A nanobody against a GNAT family N-acetyltransferase

The surface we are looking at belongs to a GNAT family N-acetyltransferase from Pseudomonadota. Our binder, a nanobody, covers the exposed edge of a strand, one face of a helix and the loops beside them. Every structure and every change in binding here is computed, and none has been measured.

Here is the target: MSKLPVAPKGCSEIPGGHIATIVTNLEMLQKPLLRPATMPEDVTFVRMVDPDLSEYRALFLKVGERWMWFSRVLMEDGALREILTNPKVESFEIREGNEAIGLLELDFSELDQCELSFLGLTAAATGKGLGRAIMNVAVEQAWSRQIRRFWVHTCTFDHPAALEFYIRTGFTPFSRQLEVVPDPRLSGVLPMHAAPHVPIIQPQP

And here is the starting nanobody: QVQLQESGGGLVQAGGSLRLSCAASGNPDGLGHLGWYRQAPGKEREFVAAILISLTRFYADSVKGRFTISRDNAKNTVYLQMNSLKPEDTAVYYCASNRGLYWGQGTQVTVSS

This is the structural model for those sequences.
Amino acid sequence: MSKLPVAPKGCSEIPGGHIATIVTNLEMLQKPLLRPATMPEDVTFVRMVDPDLSEYRALFLKVGERWMWFSRVLMEDGALREILTNPKVESFEIREGNEAIGLLELDFSELDQCELSFLGLTAAATGKGLGRAIMNVAVEQAWSRQIRRFWVHTCTFDHPAALEFYIRTGFTPFSRQLEVVPDPRLSGVLPMHAAPHVPIIQPQP
Amino acid sequence: QVQLQESGGGLVQAGGSLRLSCAASGNPDGLGHLGWYRQAPGKEREFVAAILISLTRFYADSVKGRFTISRDNAKNTVYLQMNSLKPEDTAVYYCASNRGLYWGQGTQVTVSS
Repeated sequence: MSKLPVAPKGCSEIPGGHIATIVTNLEMLQKPLLRPATMPEDVTFVRMVDPDLSEYRALFLKVGERWMWFSRVLMEDGALREILTNPKVESFEIREGNEAIGLLELDFSELDQCELSFLGLTAAATGKGLGRAIMNVAVEQAWSRQIRRFWVHTCTFDHPAALEFYIRTGFTPFSRQLEVVPDPRLSGVLPMHAAPHVPIIQPQP
Repeated sequence: QVQLQESGGGLVQAGGSLRLSCAASGNPDGLGHLGWYRQAPGKEREFVAAILISLTRFYADSVKGRFTISRDNAKNTVYLQMNSLKPEDTAVYYCASNRGLYWGQGTQVTVSS
């Protein structure tokens, strides 16, 4: 892929109706030593193969709208279905008993590597101390294939602890990008109440 | 190298139950992620269930609630308890290590109506 342009020095104006974030890309090139964590017996991972798209998007929003997750809602049905039926893309609903509490998605589409595309819990499940246990599962799942690289990105819209959590897991930051996009709440892709930590600034006339 | 040997297949009436076993041996690196796949005639092999050495369980949506995976780490043996069997569950069931890096020979499960 072509190199992205380097951001200019100094302050840059962000147009009204847009949001801006710093994306940090992180990787591990070997399986790390995992910190011990206990997974409750009734927490299971259910592989979604060709799921109903409205149900998938509902889970995606339930987990991620607070953190400005919008890509799988914005994506056209055909493109989303192509991803979710790809056997190298492993999408799991995380359940506690019969209740959906999270989403884990691992993408093995690129040779010898895995991307942690999505990992998150619903607001109701956050604070139950499951984060380390679920991350351990993601690491084990990724490295159970013959990969040489496991990588993730996180941005300044995400949970404020996310970057440190990835680093403590064994990921190393290797690049950053500035991302400026139209605010998905203004187009109806996300509800107006999503991501309350990110102010809405209307476009100027 | 990992060696996997399935057992427990057979013929059962719809609504019945079977328990599959898979004895695993070999390189410890290949024993951390054990699971079951199945292949019906003319269809592609599909994921059924998996279990990590930590005992965390994964299920295909189509079998959740009917099938239960378990493992005995002392014996390196994984089990698949299949309840409420349907004709659609008819397939050769394969034990797999590391998501199909290593495969067993398969065991036939046939569910009659």

We number each chain sequentially, without an antibody numbering scheme. At the outset, the binder's CDR2 runs along the target strand around Phe45, while CDR1 and CDR3 meet the helix around Gln141. Each candidate is made from the current lead and compared with it.

We begin in CDR1, with Gly30 to Leu. All told, this variant is predicted to bind more strongly, and it becomes the lead. Neither residue touches the target steadily, though the binder's Arg57 gains a hydrogen bond to the backbone of target Glu41. Leucine may stiffen the loop, but any benefit seems indirect.

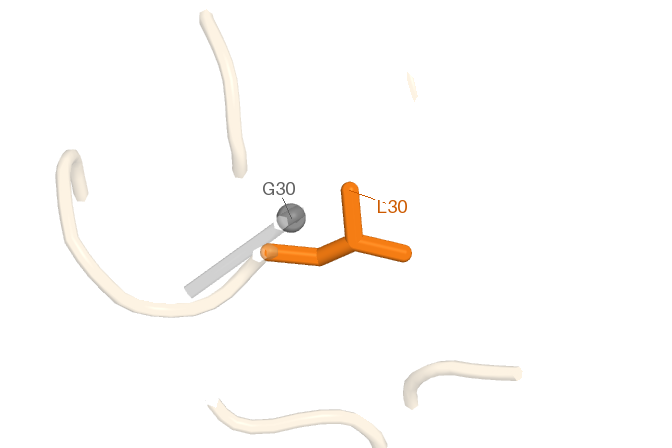
Gly30 to Leu, with the old residue gray and the new one orange; target residues are blue in these close-ups, but none is near enough to appear here. Throughout, dashed lines are the polar contacts of just the one model drawn; the text counts only contacts that most of the models share.

Arg57 to Phe, in CDR2, ranks far below the current lead in predicted binding. Arginine bonds to the backbone of target Glu41 and pairs its own backbone with target Phe45. Phenylalanine holds no steady contact, and the nanobody docks differently, suggesting that this side chain influences how the strands meet.

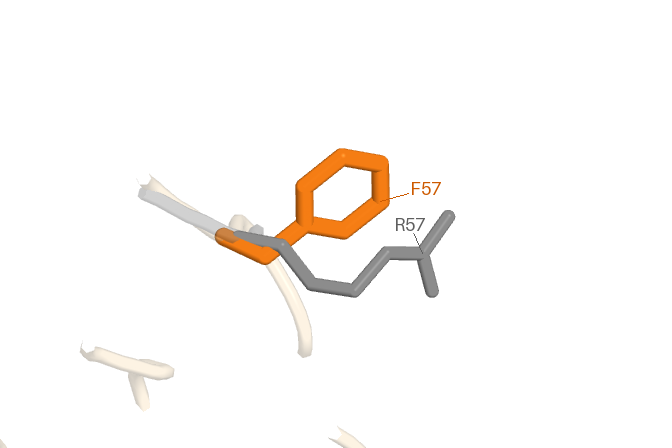
Arg57 to Phe, with the old binder laid onto the new pose and no target residue close enough to draw.

Next door, the model says Thr56 to Val strengthens the interface, so we keep it. Threonine rests against target Phe45 and Val137; valine holds both and adds Met39. Replacing a hydroxyl with a methyl preserves the branched shape and plausibly suits these greasy neighbours better.

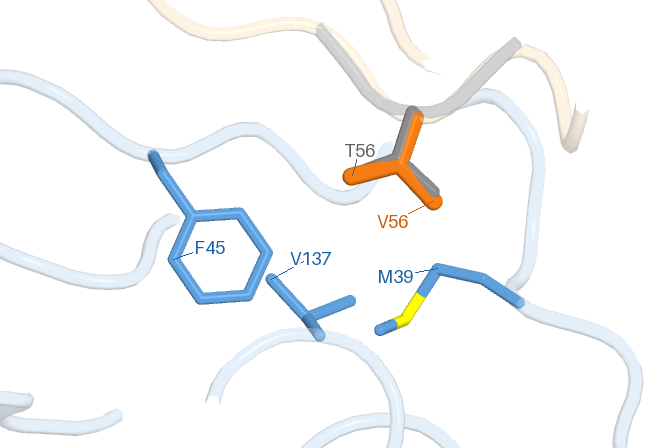
Thr56 to Val, beside target Met39, Phe45 and Val137.

Consider Leu52 to Phe, also in CDR2. Predicted affinity falls sharply. Leucine only grazes target Glu140, whereas the ring presses on Glu140 and Val137. But the binder's His33 loses its packing against target Ser144, so the extra bulk may be displacing a neighbour.

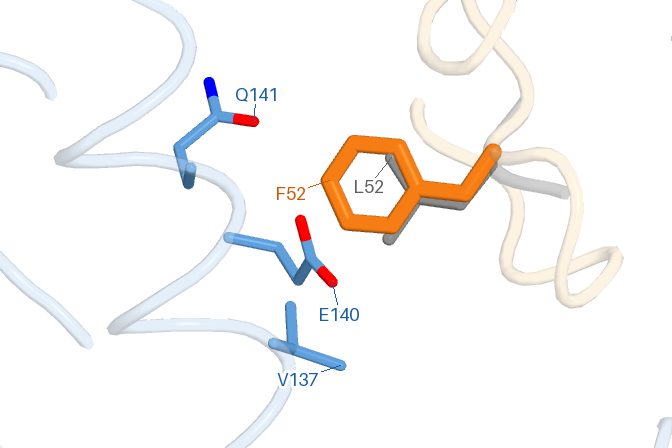
Leu52 to Phe, beside target Val137, Glu140 and Gln141.

With Val56 to Asn, the nanobody is expected to bind much more weakly. Asparagine still reaches target Met39 and Val137 but lets go of Phe45, and the binder's Lys64 loses a hydrogen bond to target Thr44. A polar amide seems a poor match for this nonpolar patch.

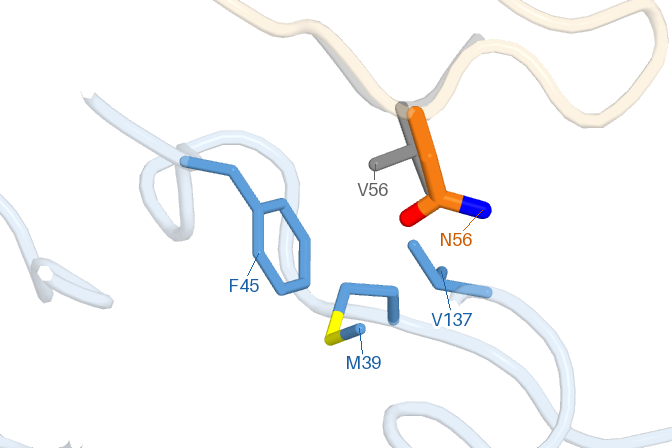
Val56 to Asn, beside target Met39, Phe45 and Val137.

The prediction for Leu52 to Arg places it well beneath the current lead. Where leucine made little contact, arginine forms a salt bridge with target Glu140 and a hydrogen bond to Gln141. Yet the binder's His33 again stops packing on Ser144, and its Arg99 stops packing on Gln141. As with phenylalanine, crowding may outweigh the new contacts.

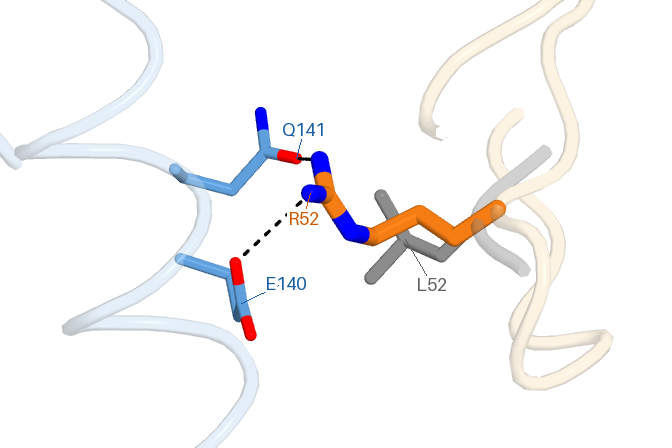
Leu52 to Arg, beside target Glu140 and Gln141.

In the model, Tyr59 to Glu, in CDR2, weakens the interface. The backbone hydrogen bonds to target Phe45 and Arg47 survive, but the ring's contact with Thr44 disappears. The side chain apparently contributes something beyond the strand pairing.

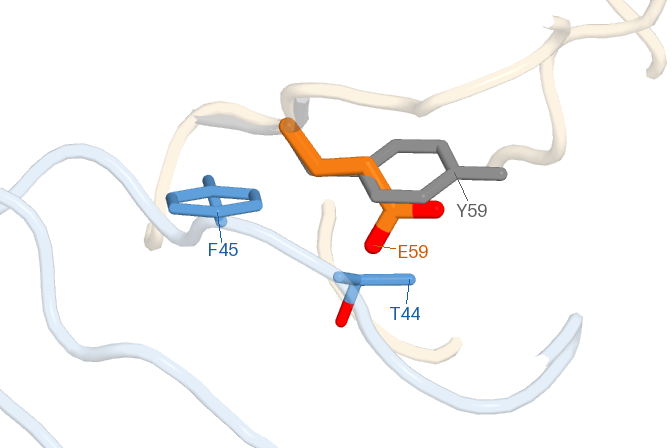
Tyr59 to Glu, beside target Thr44 and Phe45.

Now take Arg99 to Tyr, in CDR3. Computed affinity is greatly lowered. Arginine makes a salt bridge with target Glu90 and hydrogen bonds to Ser144 and the Gln141 backbone, while lying near the like charge of Arg145. Tyrosine keeps the packing on Gln141, Ser144 and Arg145, and bonds to Gln141, but gives up the Glu90 and Ser144 bonds. The binder's His33 also loses its bond to Gln141, and Tyr59 its contact with Thr44.

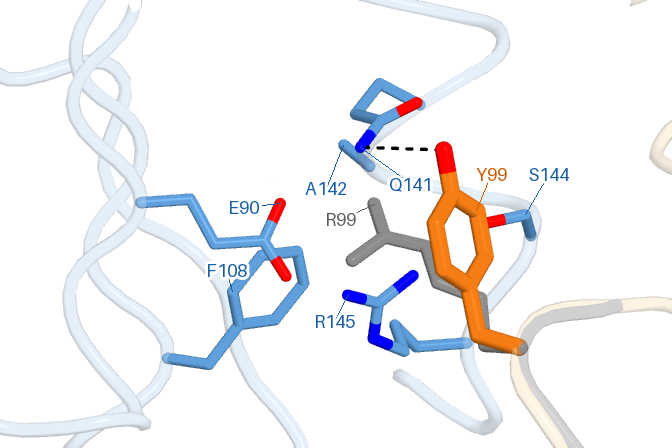
Arg99 to Tyr, among target Glu90, Gln141, Ser144, Arg145 and their neighbours.

On balance, the Arg99 to Asn variant is predicted to bind more tightly, and it takes over as lead. Asparagine forgoes the salt bridge but keeps the hydrogen bond to target Ser144 and packs against Arg145. Shedding the repulsion while retaining that bond, which tyrosine lacked, may explain the gain. It comes even though the binder's Lys64 loses its bond to target Thr44 and nears the positive Arg95.

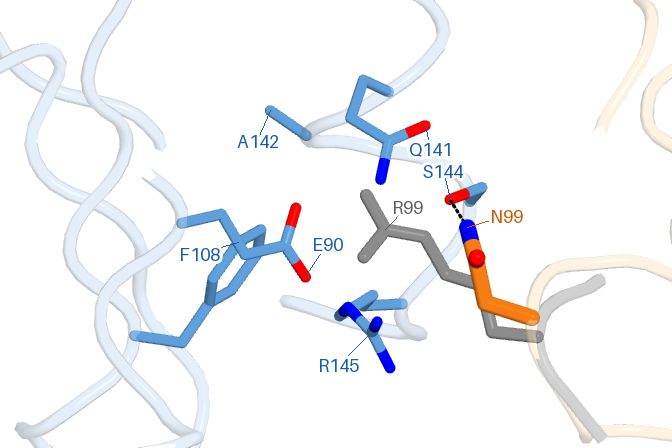
Arg99 to Asn, among target Glu90, Gln141, Ser144, Arg145 and their neighbours.

Back in CDR2, Phe58 to Tyr lands far below the current lead in the predictions. Phenylalanine nestles among target Phe45, Phe92, Val137 and Gln141. With tyrosine, no reliable binding arrangement emerges, so we can only suspect that this largely nonpolar pocket has no place for a hydroxyl.

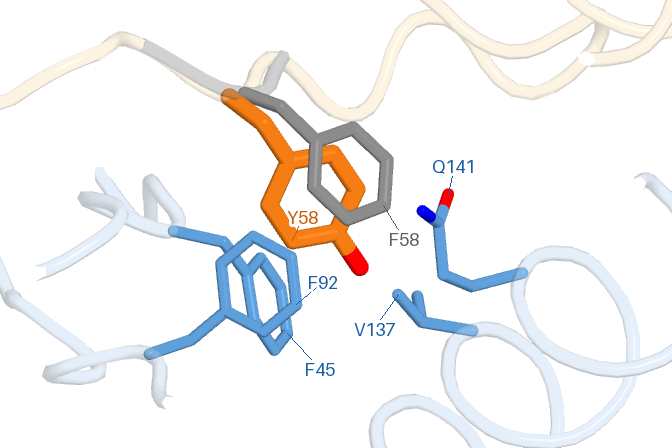
Phe58 to Tyr, laid onto the earlier design's pose beside target Phe45, Phe92, Val137 and Gln141.

The model says Phe58 to Leu weakens the interface severely. Of the pocket residues, leucine touches only target Phe92. The binder's His33 picks up target Glu140, and its Asp61 trades a bond to the Val49 backbone for packing on Val46. Being hydrophobic seems insufficient here without the reach to fill the pocket.

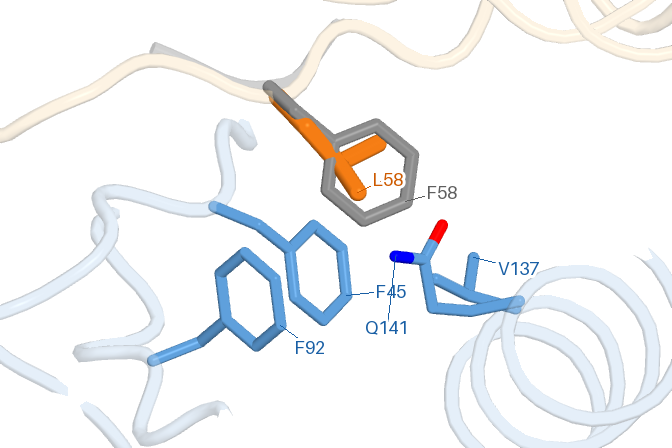
Phe58 to Leu, beside target Phe45, Phe92, Val137 and Gln141.

Consider Asn99 to Leu. The expected affinity drops steeply. Leucine is similar in size and still leans on target Arg145, but cannot make the side-chain hydrogen bond to Ser144. The binder's Leu52 also slips off target Glu140. Both tyrosine and leucine thus point to the Ser144 bond as important.

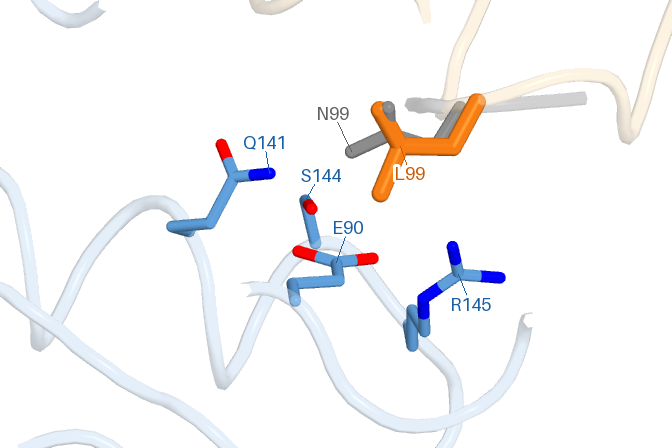
Asn99 to Leu, beside target Glu90, Gln141, Ser144 and Arg145.

Overall, the Arg57 to His variant is predicted to bind far more weakly. Arginine's links to target Glu41 and Phe45 give way to an uncertain placement of the whole nanobody. As with phenylalanine, a ring seems ill suited to this spot along the strand.

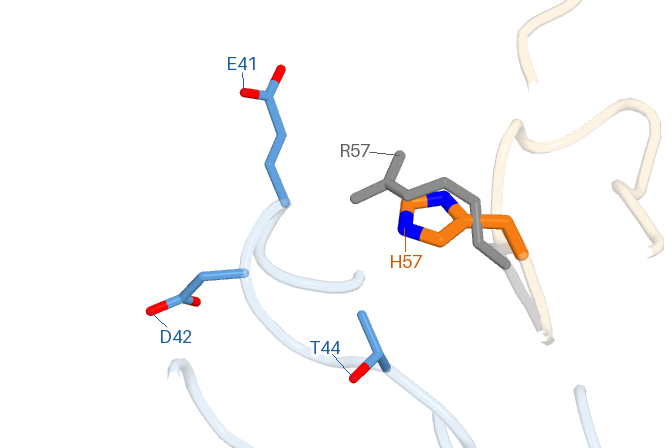
Arg57 to His, beside target Glu41, Asp42 and Thr44.

Ile53 to Ala and Phe58 to Met, made together in CDR2, rank above the current lead in predicted binding, and both carry forward. Position 53 has no steady target contact either way. Methionine gives up target Val137 but keeps Phe45, Phe92 and Gln141, perhaps because its flexible chain reaches where leucine cannot. The binder's Leu52 now meets Val137, Lys64 no longer sits near target Arg95, and Arg57 loses its Glu41 bond. We cannot assign the gain to either mutation alone.

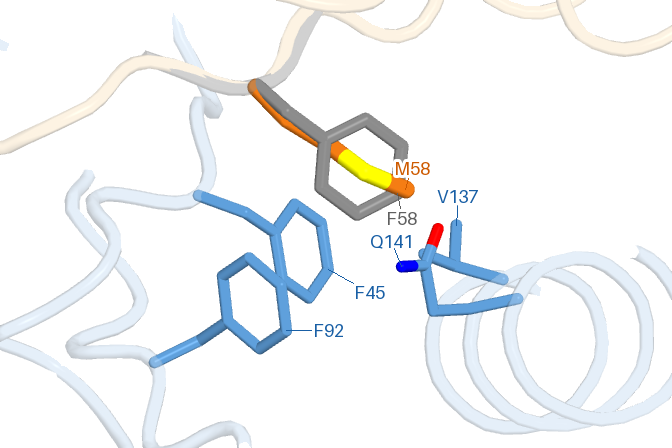
Phe58 to Met, beside target Phe45, Phe92, Val137 and Gln141.

According to the model, His33 to Leu in CDR1, combined with Arg57 to Tyr, greatly weakens the interface. Histidine bonds to target Gln141 and packs against Ser144, while arginine pairs with Phe45. The variant finds no dependable pose. Removing a polar contact and placing another ring at 57 could each be responsible.

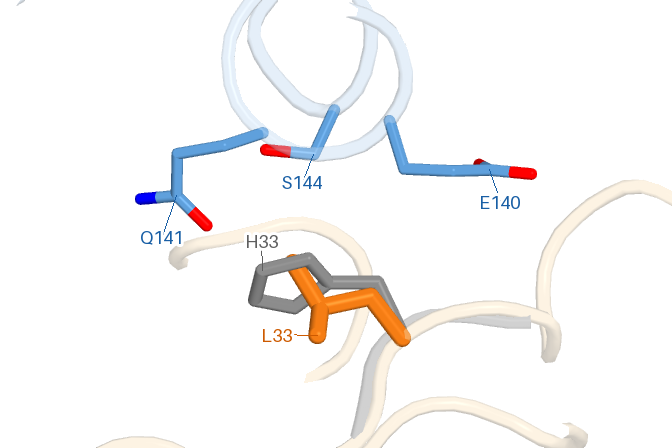
His33 to Leu, laid onto the earlier design's pose beside target Glu140, Gln141 and Ser144.

Now take Arg57 to Lys with Leu101 to Tyr, in CDR3. Predicted affinity is lowered. Lysine preserves the backbone pairing with target Phe45, and tyrosine rests on target Gln146 just as leucine does. The contacts leave this decline unexplained.

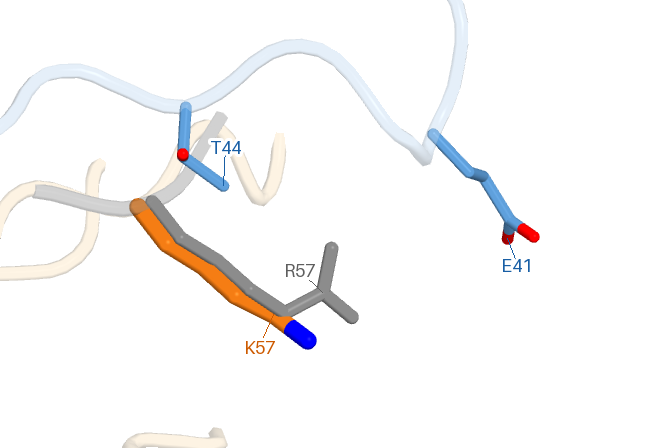
Arg57 to Lys, beside target Glu41 and Thr44.

Taken together, Tyr59 to Glu and Leu101 to Asn give a variant expected to bind more weakly. Glutamate again keeps the strand pairing but loses target Thr44, and asparagine swaps packing on Gln146 for glancing contact with Ser144, Arg145 and Gln146. New bonds from the binder's Arg57 to target Glu41 and Asn99 to Glu90 come with looser packing at its Leu52 and Asp61. Glutamate was unfavorable alone, so asparagine's share is unclear.

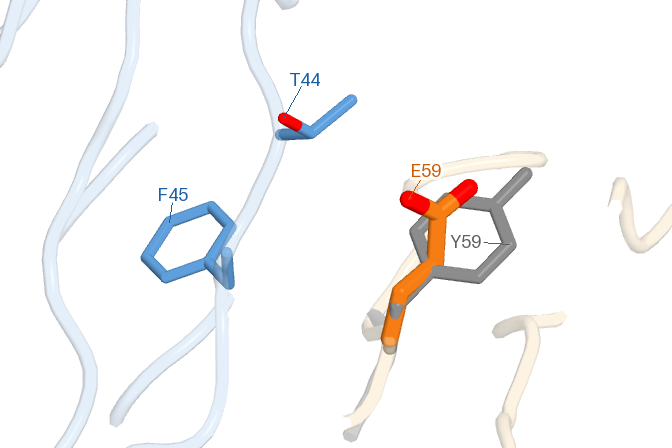
Tyr59 to Glu, beside target Thr44 and Phe45.

The computed ranking puts Leu52 to Pro with Arg57 to Tyr far behind the current lead. Leucine packs against target Val137 and Glu140, and arginine pairs with Phe45, but the variant has no trustworthy pose. Proline may distort CDR2, although the ring at 57 could be enough by itself.

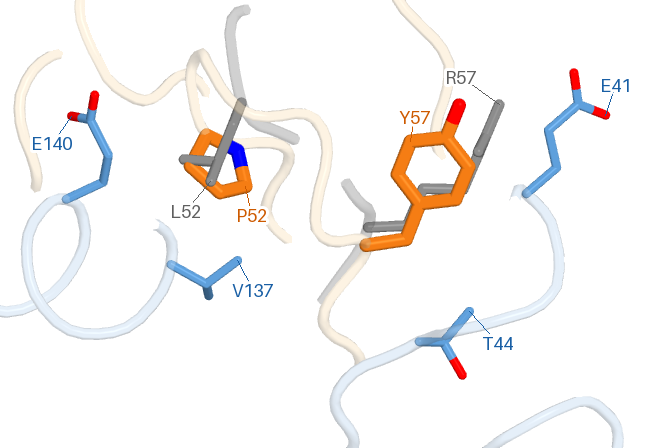
Leu52 to Pro and Arg57 to Tyr, laid onto the earlier design's pose beside target Glu41, Thr44, Val137 and Glu140.

The best design, then, carries Gly30 to Leu, Ile53 to Ala, Thr56 to Val, Phe58 to Met and Arg99 to Asn. It is predicted to bind far better than the start, with a confidently modelled interface.

Its sequence is: QVQLQESGGGLVQAGGSLRLSCAASGNPDLLGHLGWYRQAPGKEREFVAAILASLVRMYADSVKGRFTISRDNAKNTVYLQMNSLKPEDTAVYYCASNNGLYWGQGTQVTVSS

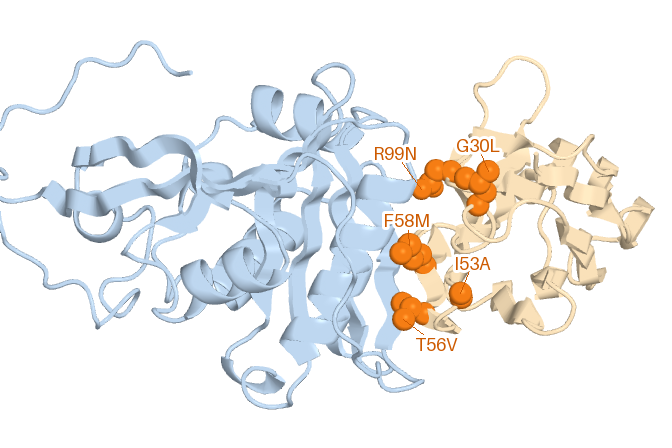
The final complex, with the target pale blue, the binder pale orange and the side chains changed from the start shown as orange spheres.

So what does this target want? The predictions favor a binder that pairs its backbone with target Phe45 and Arg47, through Arg57, Tyr59 and framework Asp61, with the Tyr59 ring against target Thr44. Beside that strand, they favor a small, branched, nonpolar residue at binder position 56, meeting target Met39, Phe45 and Val137. Position 58 needs a hydrophobic chain that reaches target Phe45, Phe92 and Gln141: phenylalanine, or methionine as tested alongside Ala53.

Along the helix, the favored designs keep a modest leucine at 52, His33 bonded to target Gln141, and a small, neutral hydrogen-bonding residue at 99 for target Ser144, with Leu101 resting on Gln146. The predictions argue against extra bulk at 52, an amide at 56, rings at 57, tyrosine or leucine at 58 and 99, and glutamate at 59. They also caution against valuing a new contact, even a salt bridge, before seeing what its neighbours lose.